# Substitutions in a nanobody against a Fulvitalea axinellae HTH domain-containing protein

The target is an HTH domain-containing protein from Fulvitalea axinellae.

Target sequence: MNIVKYIERLEYMDSLIRRAATGTPESFAQKVGLSRSALMEYLKALKALGAPIEYDNYIKTYRYVKAGKMKLEFEFSEKDATVNEKKINEKMAVQ

Starting nanobody, numbered sequentially: EVQLVESGGGLVQAGGSLRLSCVASGITIEDDPLAWYRQPPGNERDWVATIFKSFTSYADSVKGRFTVSRDNAKNTLYLQMNSLEPEDTATYYCWDLQKKIWGQGTLVTVSS

In silico complex, binder last:
Amino acid sequence: MNIVKYIERLEYMDSLIRRAATGTPESFAQKVGLSRSALMEYLKALKALGAPIEYDNYIKTYRYVKAGKMKLEFEFSEKDATVNEKKINEKMAVQ
Amino acid sequence: EVQLVESGGGLVQAGGSLRLSCVASGITIEDDPLAWYRQPPGNERDWVATIFKSFTSYADSVKGRFTVSRDNAKNTLYLQMNSLEPEDTATYYCWDLQKKIWGQGTLVTVSS
């Protein structure tokens, strides 16, 4: 399993849907490297997570019907983690 | 000036290879979703290949023969085309999906 590639596929799917640039279900599946059935499972999951995805038959594309995007990022404070100096003196075996 | 410029097209015999380049200037293309499209004579532009970060994908008609890659230090997108067939004859365009910019295209002609 390569979780980085799965996340990047989802980000690419989001970019295509947001820009109404997916094409038909077959074209979209090819662009994102999925079978048509796998694509439908991904779309179902994205909808369950709240993405307002619809297929527009007139322009033959999936699109969001509300403005927005998928955003996945880490956020950390500028404070450094504290190391307990007394634990350095103990013999800790493990991992 | 912001632009994408393709190069590397030309006339090649069937079974041959070409490497296309797409150099970006005035913008950085790192982390953008990038794609190659091609337009056969008298036809619409068809999607060929995508690269986004480490994710790549290919149209079925070119899978196993074409490889997309990128060199961020040179701000350049590449398409390595092997085992070329006459059906690959087209004008090839690079596309930056994020910035909505097309290149001018480079003509590839594959003779039988």

All structures and binding effects described here are computed by a model rather than measured.

## Design 1: F52Y/S54T

With F52Y/S54T, predicted binding improves relative to the starting nanobody. Both positions lie in the binder's CDR2 loop. F52 rests against target E11 and Y12; Y52 keeps those contacts, reaches target E8 and adds a hydrogen bond to E11. T54 bonds to target E8 through backbone and side chain, as serine did.

A new hydroxyl beside a carboxylate is a plausible source of the gain, but neither substitution is tested alone. The pair becomes the running best.

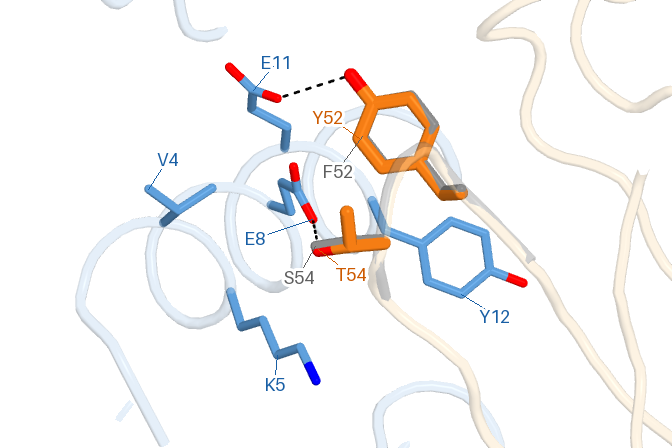
F52Y/S54T near target E8, E11 and Y12, with old side chains in gray, new ones in orange and target residues in blue. These views use one predicted model apiece and draw its polar contacts as dashes; the discussion ignores those that don't recur across predictions.

## Design 2: P33M

As a result of P33M, the binder gains predicted affinity. In CDR1, proline touches only target Y12, whereas methionine extends along the target helix to E11 and S15 as well.

Binder L97 trades its contact with target S15 for one with Y12 and loses a backbone hydrogen bond to R19, while binder Y52 leaves Y12. The longer, flexible nonpolar chain apparently covers the helix well enough to outweigh these losses. P33M is carried forward.

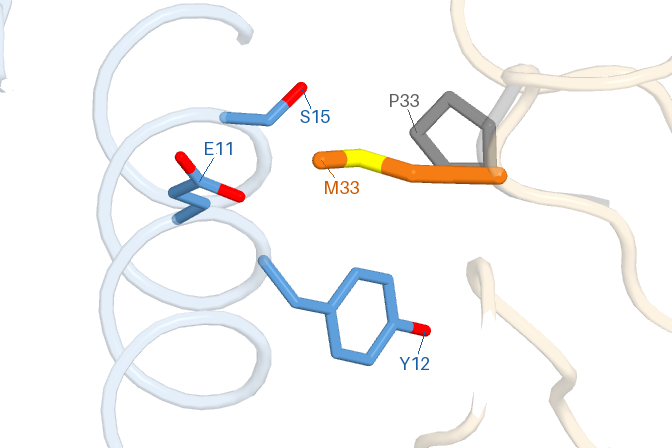
P33M beside target E11, Y12 and S15.

## Design 3: F55T/S57Q

F55T/S57Q seems to hurt predicted binding severely. In CDR2 of the running best, F55 lies against target R9, Y12 and V32, and S57 hydrogen-bonds to the backbone of target K31.

The model cannot place the variant reliably, so its contacts are unknown. Threonine may be too small to replace the ring, or glutamine too long to keep serine's bond. Neither is kept.

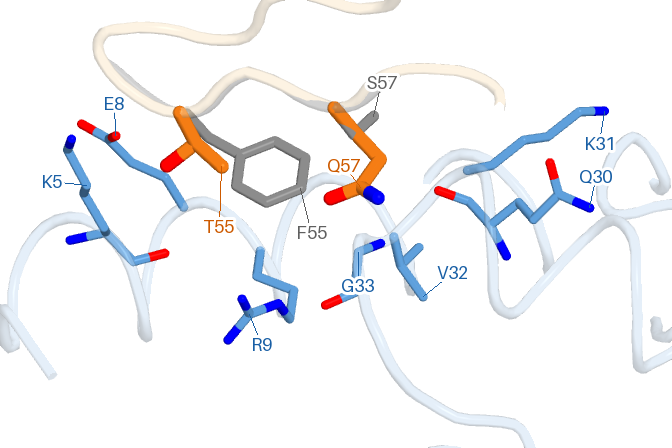
F55T/S57Q laid onto the earlier design's pose, near target E8, R9, K31 and V32.

## Design 4: M33L/F55V/Y58H/A59I

From what the model says, M33L/F55V/Y58H/A59I likely diminishes binding greatly. Binder Y58 and A59 only graze target Q30, while M33 and F55 both lean on target Y12.

No dependable arrangement emerges for the variant. Losing the F55 ring is again a reasonable suspect, even though valine is hydrophobic, but any of the four substitutions could contribute. The running best stands.

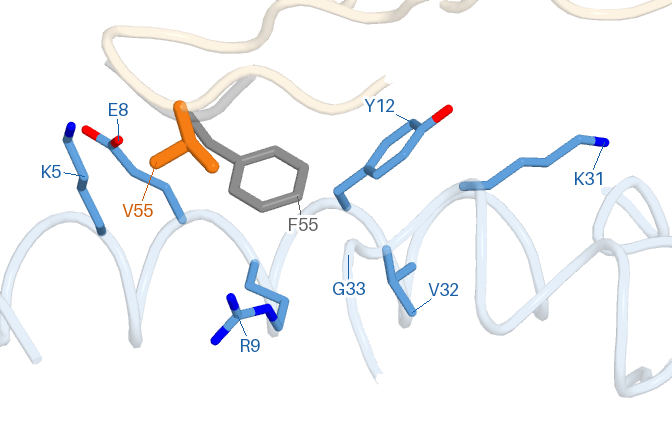
F55V laid onto the earlier design's pose, near target R9, Y12 and V32.

## Design 5: A59S/L97E/Q98E/K100G

A59S/L97E/Q98E/K100G is likely an improvement in modelled binding. In CDR3, L97 touches target Y12 and R19, and Q98 only brushes R19. Their replacements make polar contacts: E97 hydrogen-bonds to target Y12 and forms a salt bridge with R19, while E98 hydrogen-bonds to target S15, pairs with R18 and lies along R19.

Binder S59 stays marginal, G100 drops lysine's faint contact with target R19, and M33 loses target E11. Matching acids to the two arginines is the likeliest explanation, though this design cannot apportion credit. All four substitutions are carried forward.

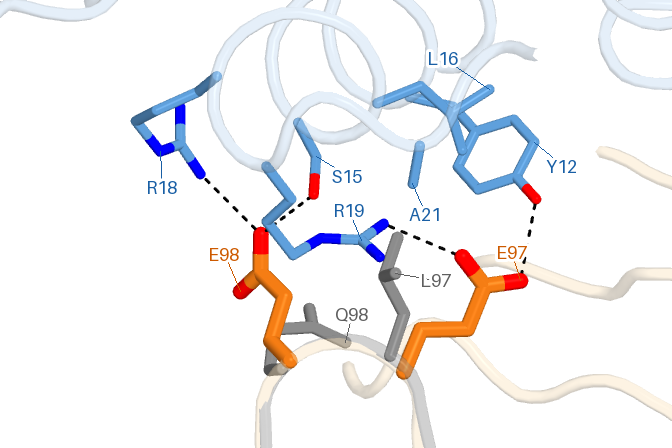
L97E/Q98E with target Y12, S15, R18 and R19.

## Design 6: M33Q

It seems that M33Q, placed in the running best, is unfavorable to predicted binding. Glutamine keeps methionine's contact with target Y12 and forms hydrogen bonds to S15 and R19. However, binder E98 loses its hold on target S15, R18 and R19.

The two side chains may be competing for the same partners, so a new hydrogen bond has to be weighed against what it displaces. M33 stays.

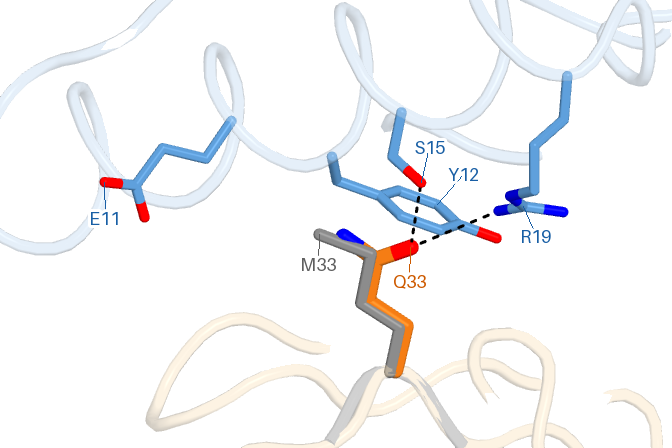
M33Q with target Y12, S15 and R19.

## Design 7: T50F

With T50F, predicted binding deteriorates relative to the running best. T50, in CDR2, both touches target Y12 and hydrogen-bonds to it. Phenylalanine keeps the touch but has no hydroxyl for the bond.

Binder F55 also loses target Y12, and E98 loses its bonds to target S15 and R18. This suggests that the added bulk disturbs an already occupied area. T50 is retained.

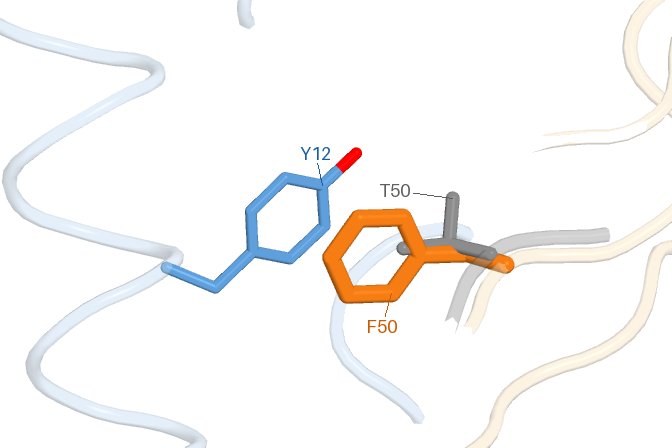
T50F beside target Y12.

## Design 8: E98R

As a result of E98R, some predicted affinity is lost. Glutamate engages target S15, R18 and R19, whereas arginine finds no lasting partner, probably because it faces like charges. Neighboring binder E97 also loses target Y12.

This single substitution supports a real contribution from E98, which stays.

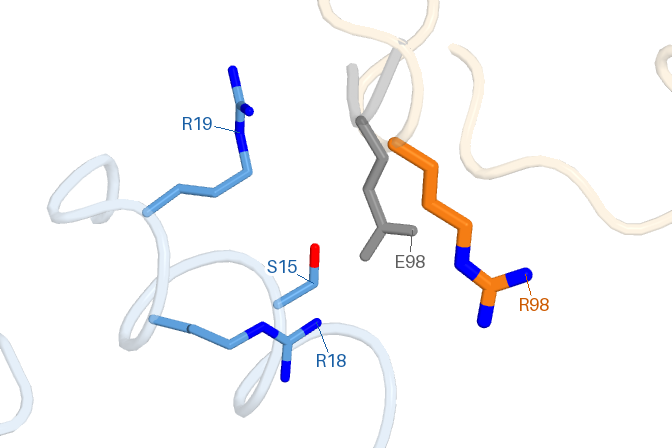
E98R near target S15, R18 and R19.

## Design 9: Y52N/F55D

Y52N/F55D appears to do great harm to modelled binding. It removes two CDR2 rings, one lying on target E8 and E11 and the other on target R9, Y12 and V32.

The variant has no trustworthy pose to inspect. Smaller polar residues would cover less surface, and D55 would bring a negative charge close to target E8, but both explanations are inferences. The pair is dropped.

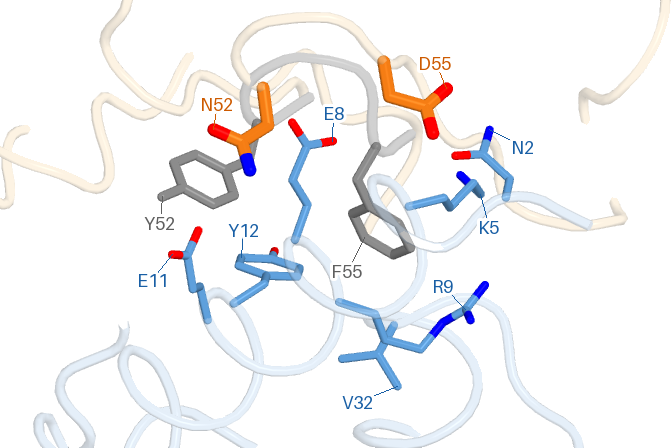
Y52N/F55D with target E8, R9, E11, Y12 and V32.

## Design 10: Y58I

According to the model, Y58I likely has little effect on binding. This CDR2 tyrosine only skims target Q30, and isoleucine makes no persistent contact. A position at the edge of the interface presumably has little to lose. The running best keeps Y58.

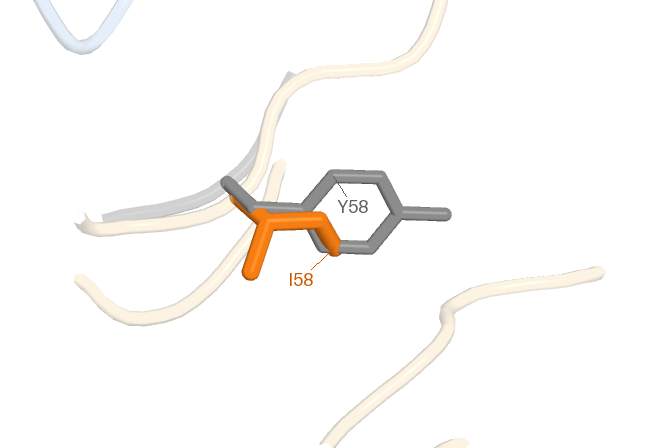
Y58I, with no target residue close enough to be drawn.

## Design 11: F55W

F55W is likely a major setback for predicted binding. Tryptophan preserves phenylalanine's contacts with target R9, Y12 and V32 and its backbone bond to E8, and it now presses against E8 too.

These local contacts do not explain the drop. Farther away, binder E98 loses target S15, R18 and R19, so the larger ring may shift how the nanobody sits in this background. F55 stays.

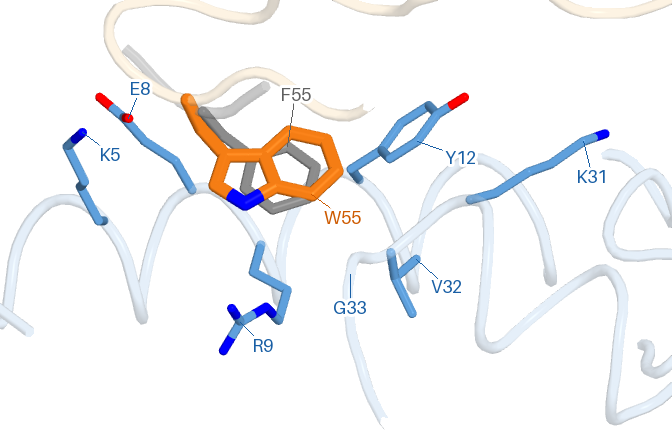
F55W among target E8, R9, Y12 and V32.

## Design 12: Y52Q/E97D

Placed in the running best, Y52Q/E97D seems strongly unfavorable to computed binding. Q52 still touches target E8 but loses E11, and binder K53 loses both its contact with E8 and its salt bridge to E11. The shorter D97 keeps the salt bridge to target R19 but gives up Y12 and bonds to S15, which binder E98 releases.

Conserving a charge does not guarantee the same contacts, although the damage could come from either loop. Neither substitution is kept.

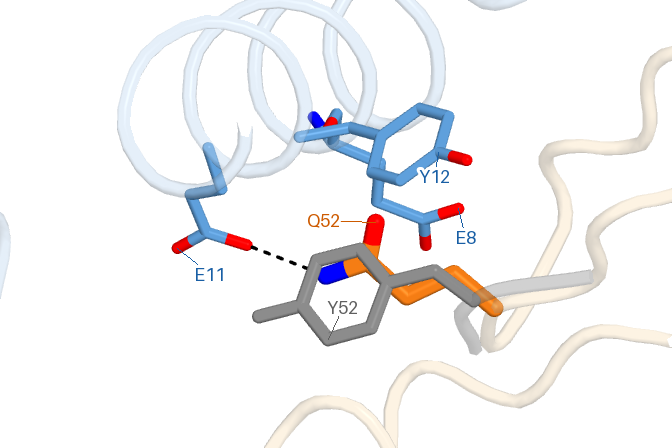
Y52Q with target E8, E11 and Y12.

## Design 13: T50V/Y52D

With T50V/Y52D, predicted binding falls far below that of the running best. Valine resembles threonine in shape but lacks the hydroxyl that bonds to target Y12. Aspartate puts an acid where Y52 meets target E8 and E11.

Repulsion and a lost hydrogen bond are both plausible, but the model settles on no reliable complex in which to check them. The pair is discarded.

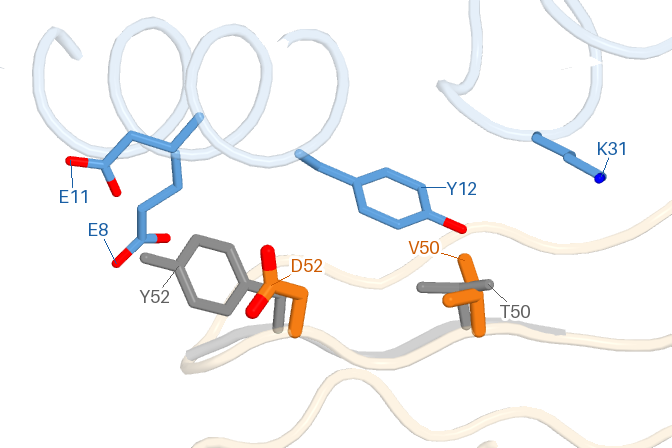
T50V/Y52D near target E8, E11 and Y12.

## Design 14: Y52F/T54R

Y52F/T54R results in a large loss of predicted affinity. F52 still lies against target E8 and E11 but cannot hydrogen-bond to E11. R54 keeps the backbone bond to target E8, replaces threonine's side-chain bond with a salt bridge and reaches target V4.

Meanwhile, binder E98 loses target S15, R18 and R19. The new charge pair apparently cannot offset the losses, and Y52 and T54 remain.

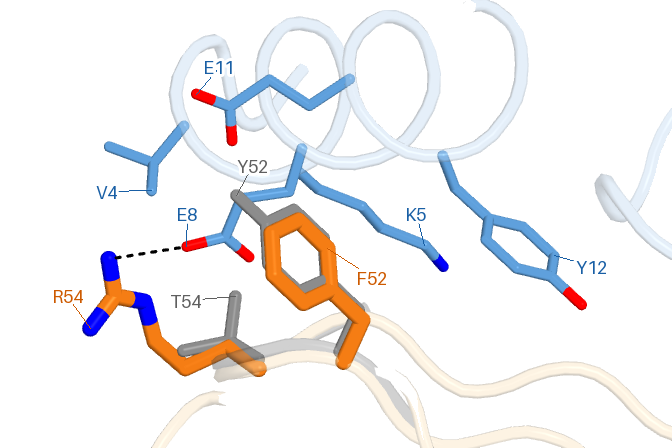
Y52F/T54R with target V4, E8 and E11.

## Design 15: E98H

E98H seems to hurt binding in the model. Histidine, mostly uncharged at neutral pH, maintains none of glutamate's contacts with target S15, R18 and R19.

No other contacts change, so this suggests that removing the acid is costly here even without reversing the charge. E98 is retained.

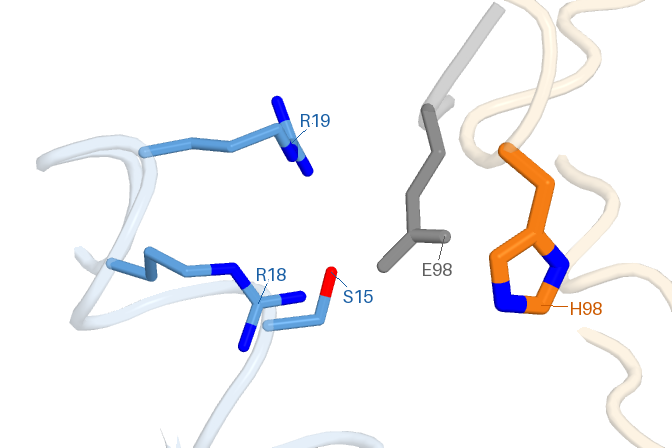
E98H near target S15, R18 and R19.

## Design 16: Y52R/T54Y/F55W/E98S

By the model's account, Y52R/T54Y/F55W/E98S likely leaves binding about the same. R52 forms a salt bridge with target E11 and bonds to the backbone of E8. Y54 spreads over target V4, K5 and E8, while W55 keeps the old ring's partners, adds target K5 and bonds to E8. Binder Y37 and D60 gain hydrogen bonds to target R19 and Q30, respectively.

In exchange, S98 has no stable contact, binder K53 loses target E8 and E11, and M33 trades target S15 for E11. Gains and losses appear to balance, and W55, so costly alone, is tolerated in this company. The running best is unchanged.

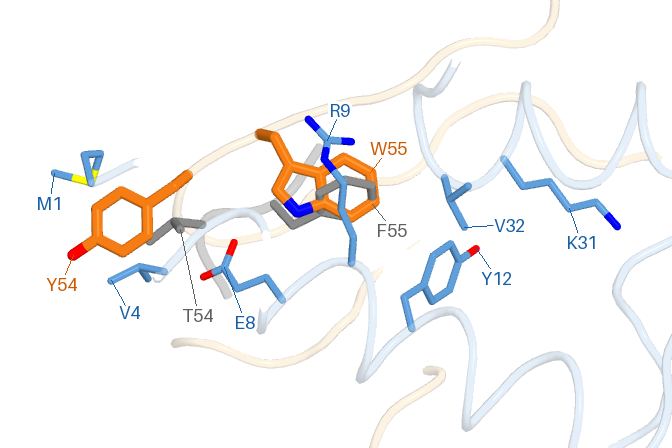
T54Y/F55W with target V4, E8, R9, Y12 and V32.

## The overall best design

Design 5 is the best overall. It carries P33M/F52Y/S54T/A59S/L97E/Q98E/K100G and is predicted to bind far better than the starting nanobody, with a confidently modelled interface.

Final sequence: EVQLVESGGGLVQAGGSLRLSCVASGITIEDDMLAWYRQPPGNERDWVATIYKTFTSYSDSVKGRFTVSRDNAKNTLYLQMNSLEPEDTATYYCWDEEKGIWGQGTLVTVSS

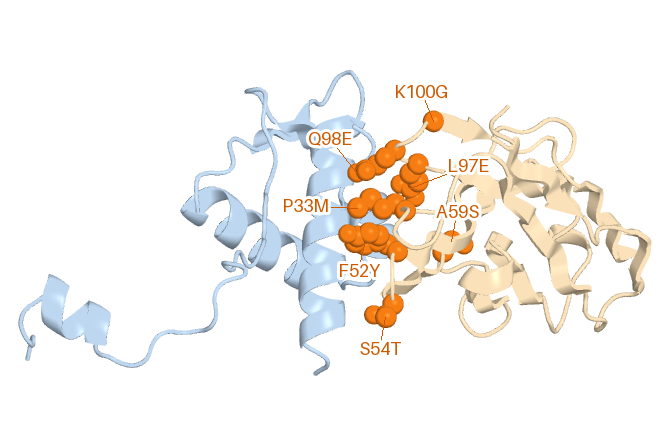
The final complex, with the target in pale blue, the binder in pale orange and side chains that differ from the start as orange spheres.

## What this target wants from a binder

The predictions favor a binder that surrounds target Y12 and complements the charges on either side. Around Y12, they favor a flexible nonpolar M33, a small hydroxyl-bearing T50 and an aromatic F55. Toward acidic target E8 and E11, they favor hydrogen-bond donors and a positive charge, supplied by binder Y52, T54 and K53. Toward basic target R18 and R19, they favor glutamates at binder positions 97 and 98.

Binder W47, S57 and D60 hold target Q30 and K31, although none is tested alone. Nearby position 58 tolerates isoleucine.

The predictions disfavor glutamine at 33, phenylalanine at 50 and removal of the acid at 98 without compensation. Designs with a small residue at 55, or with asparagine, glutamine or aspartate at 52, all fare far worse, though each includes other substitutions. Tryptophan at 55 is tolerated only alongside further changes. Above all, the predictions favor new contacts that leave both CDR2 and CDR3 engaged, since a local gain often comes with a loss in the other loop.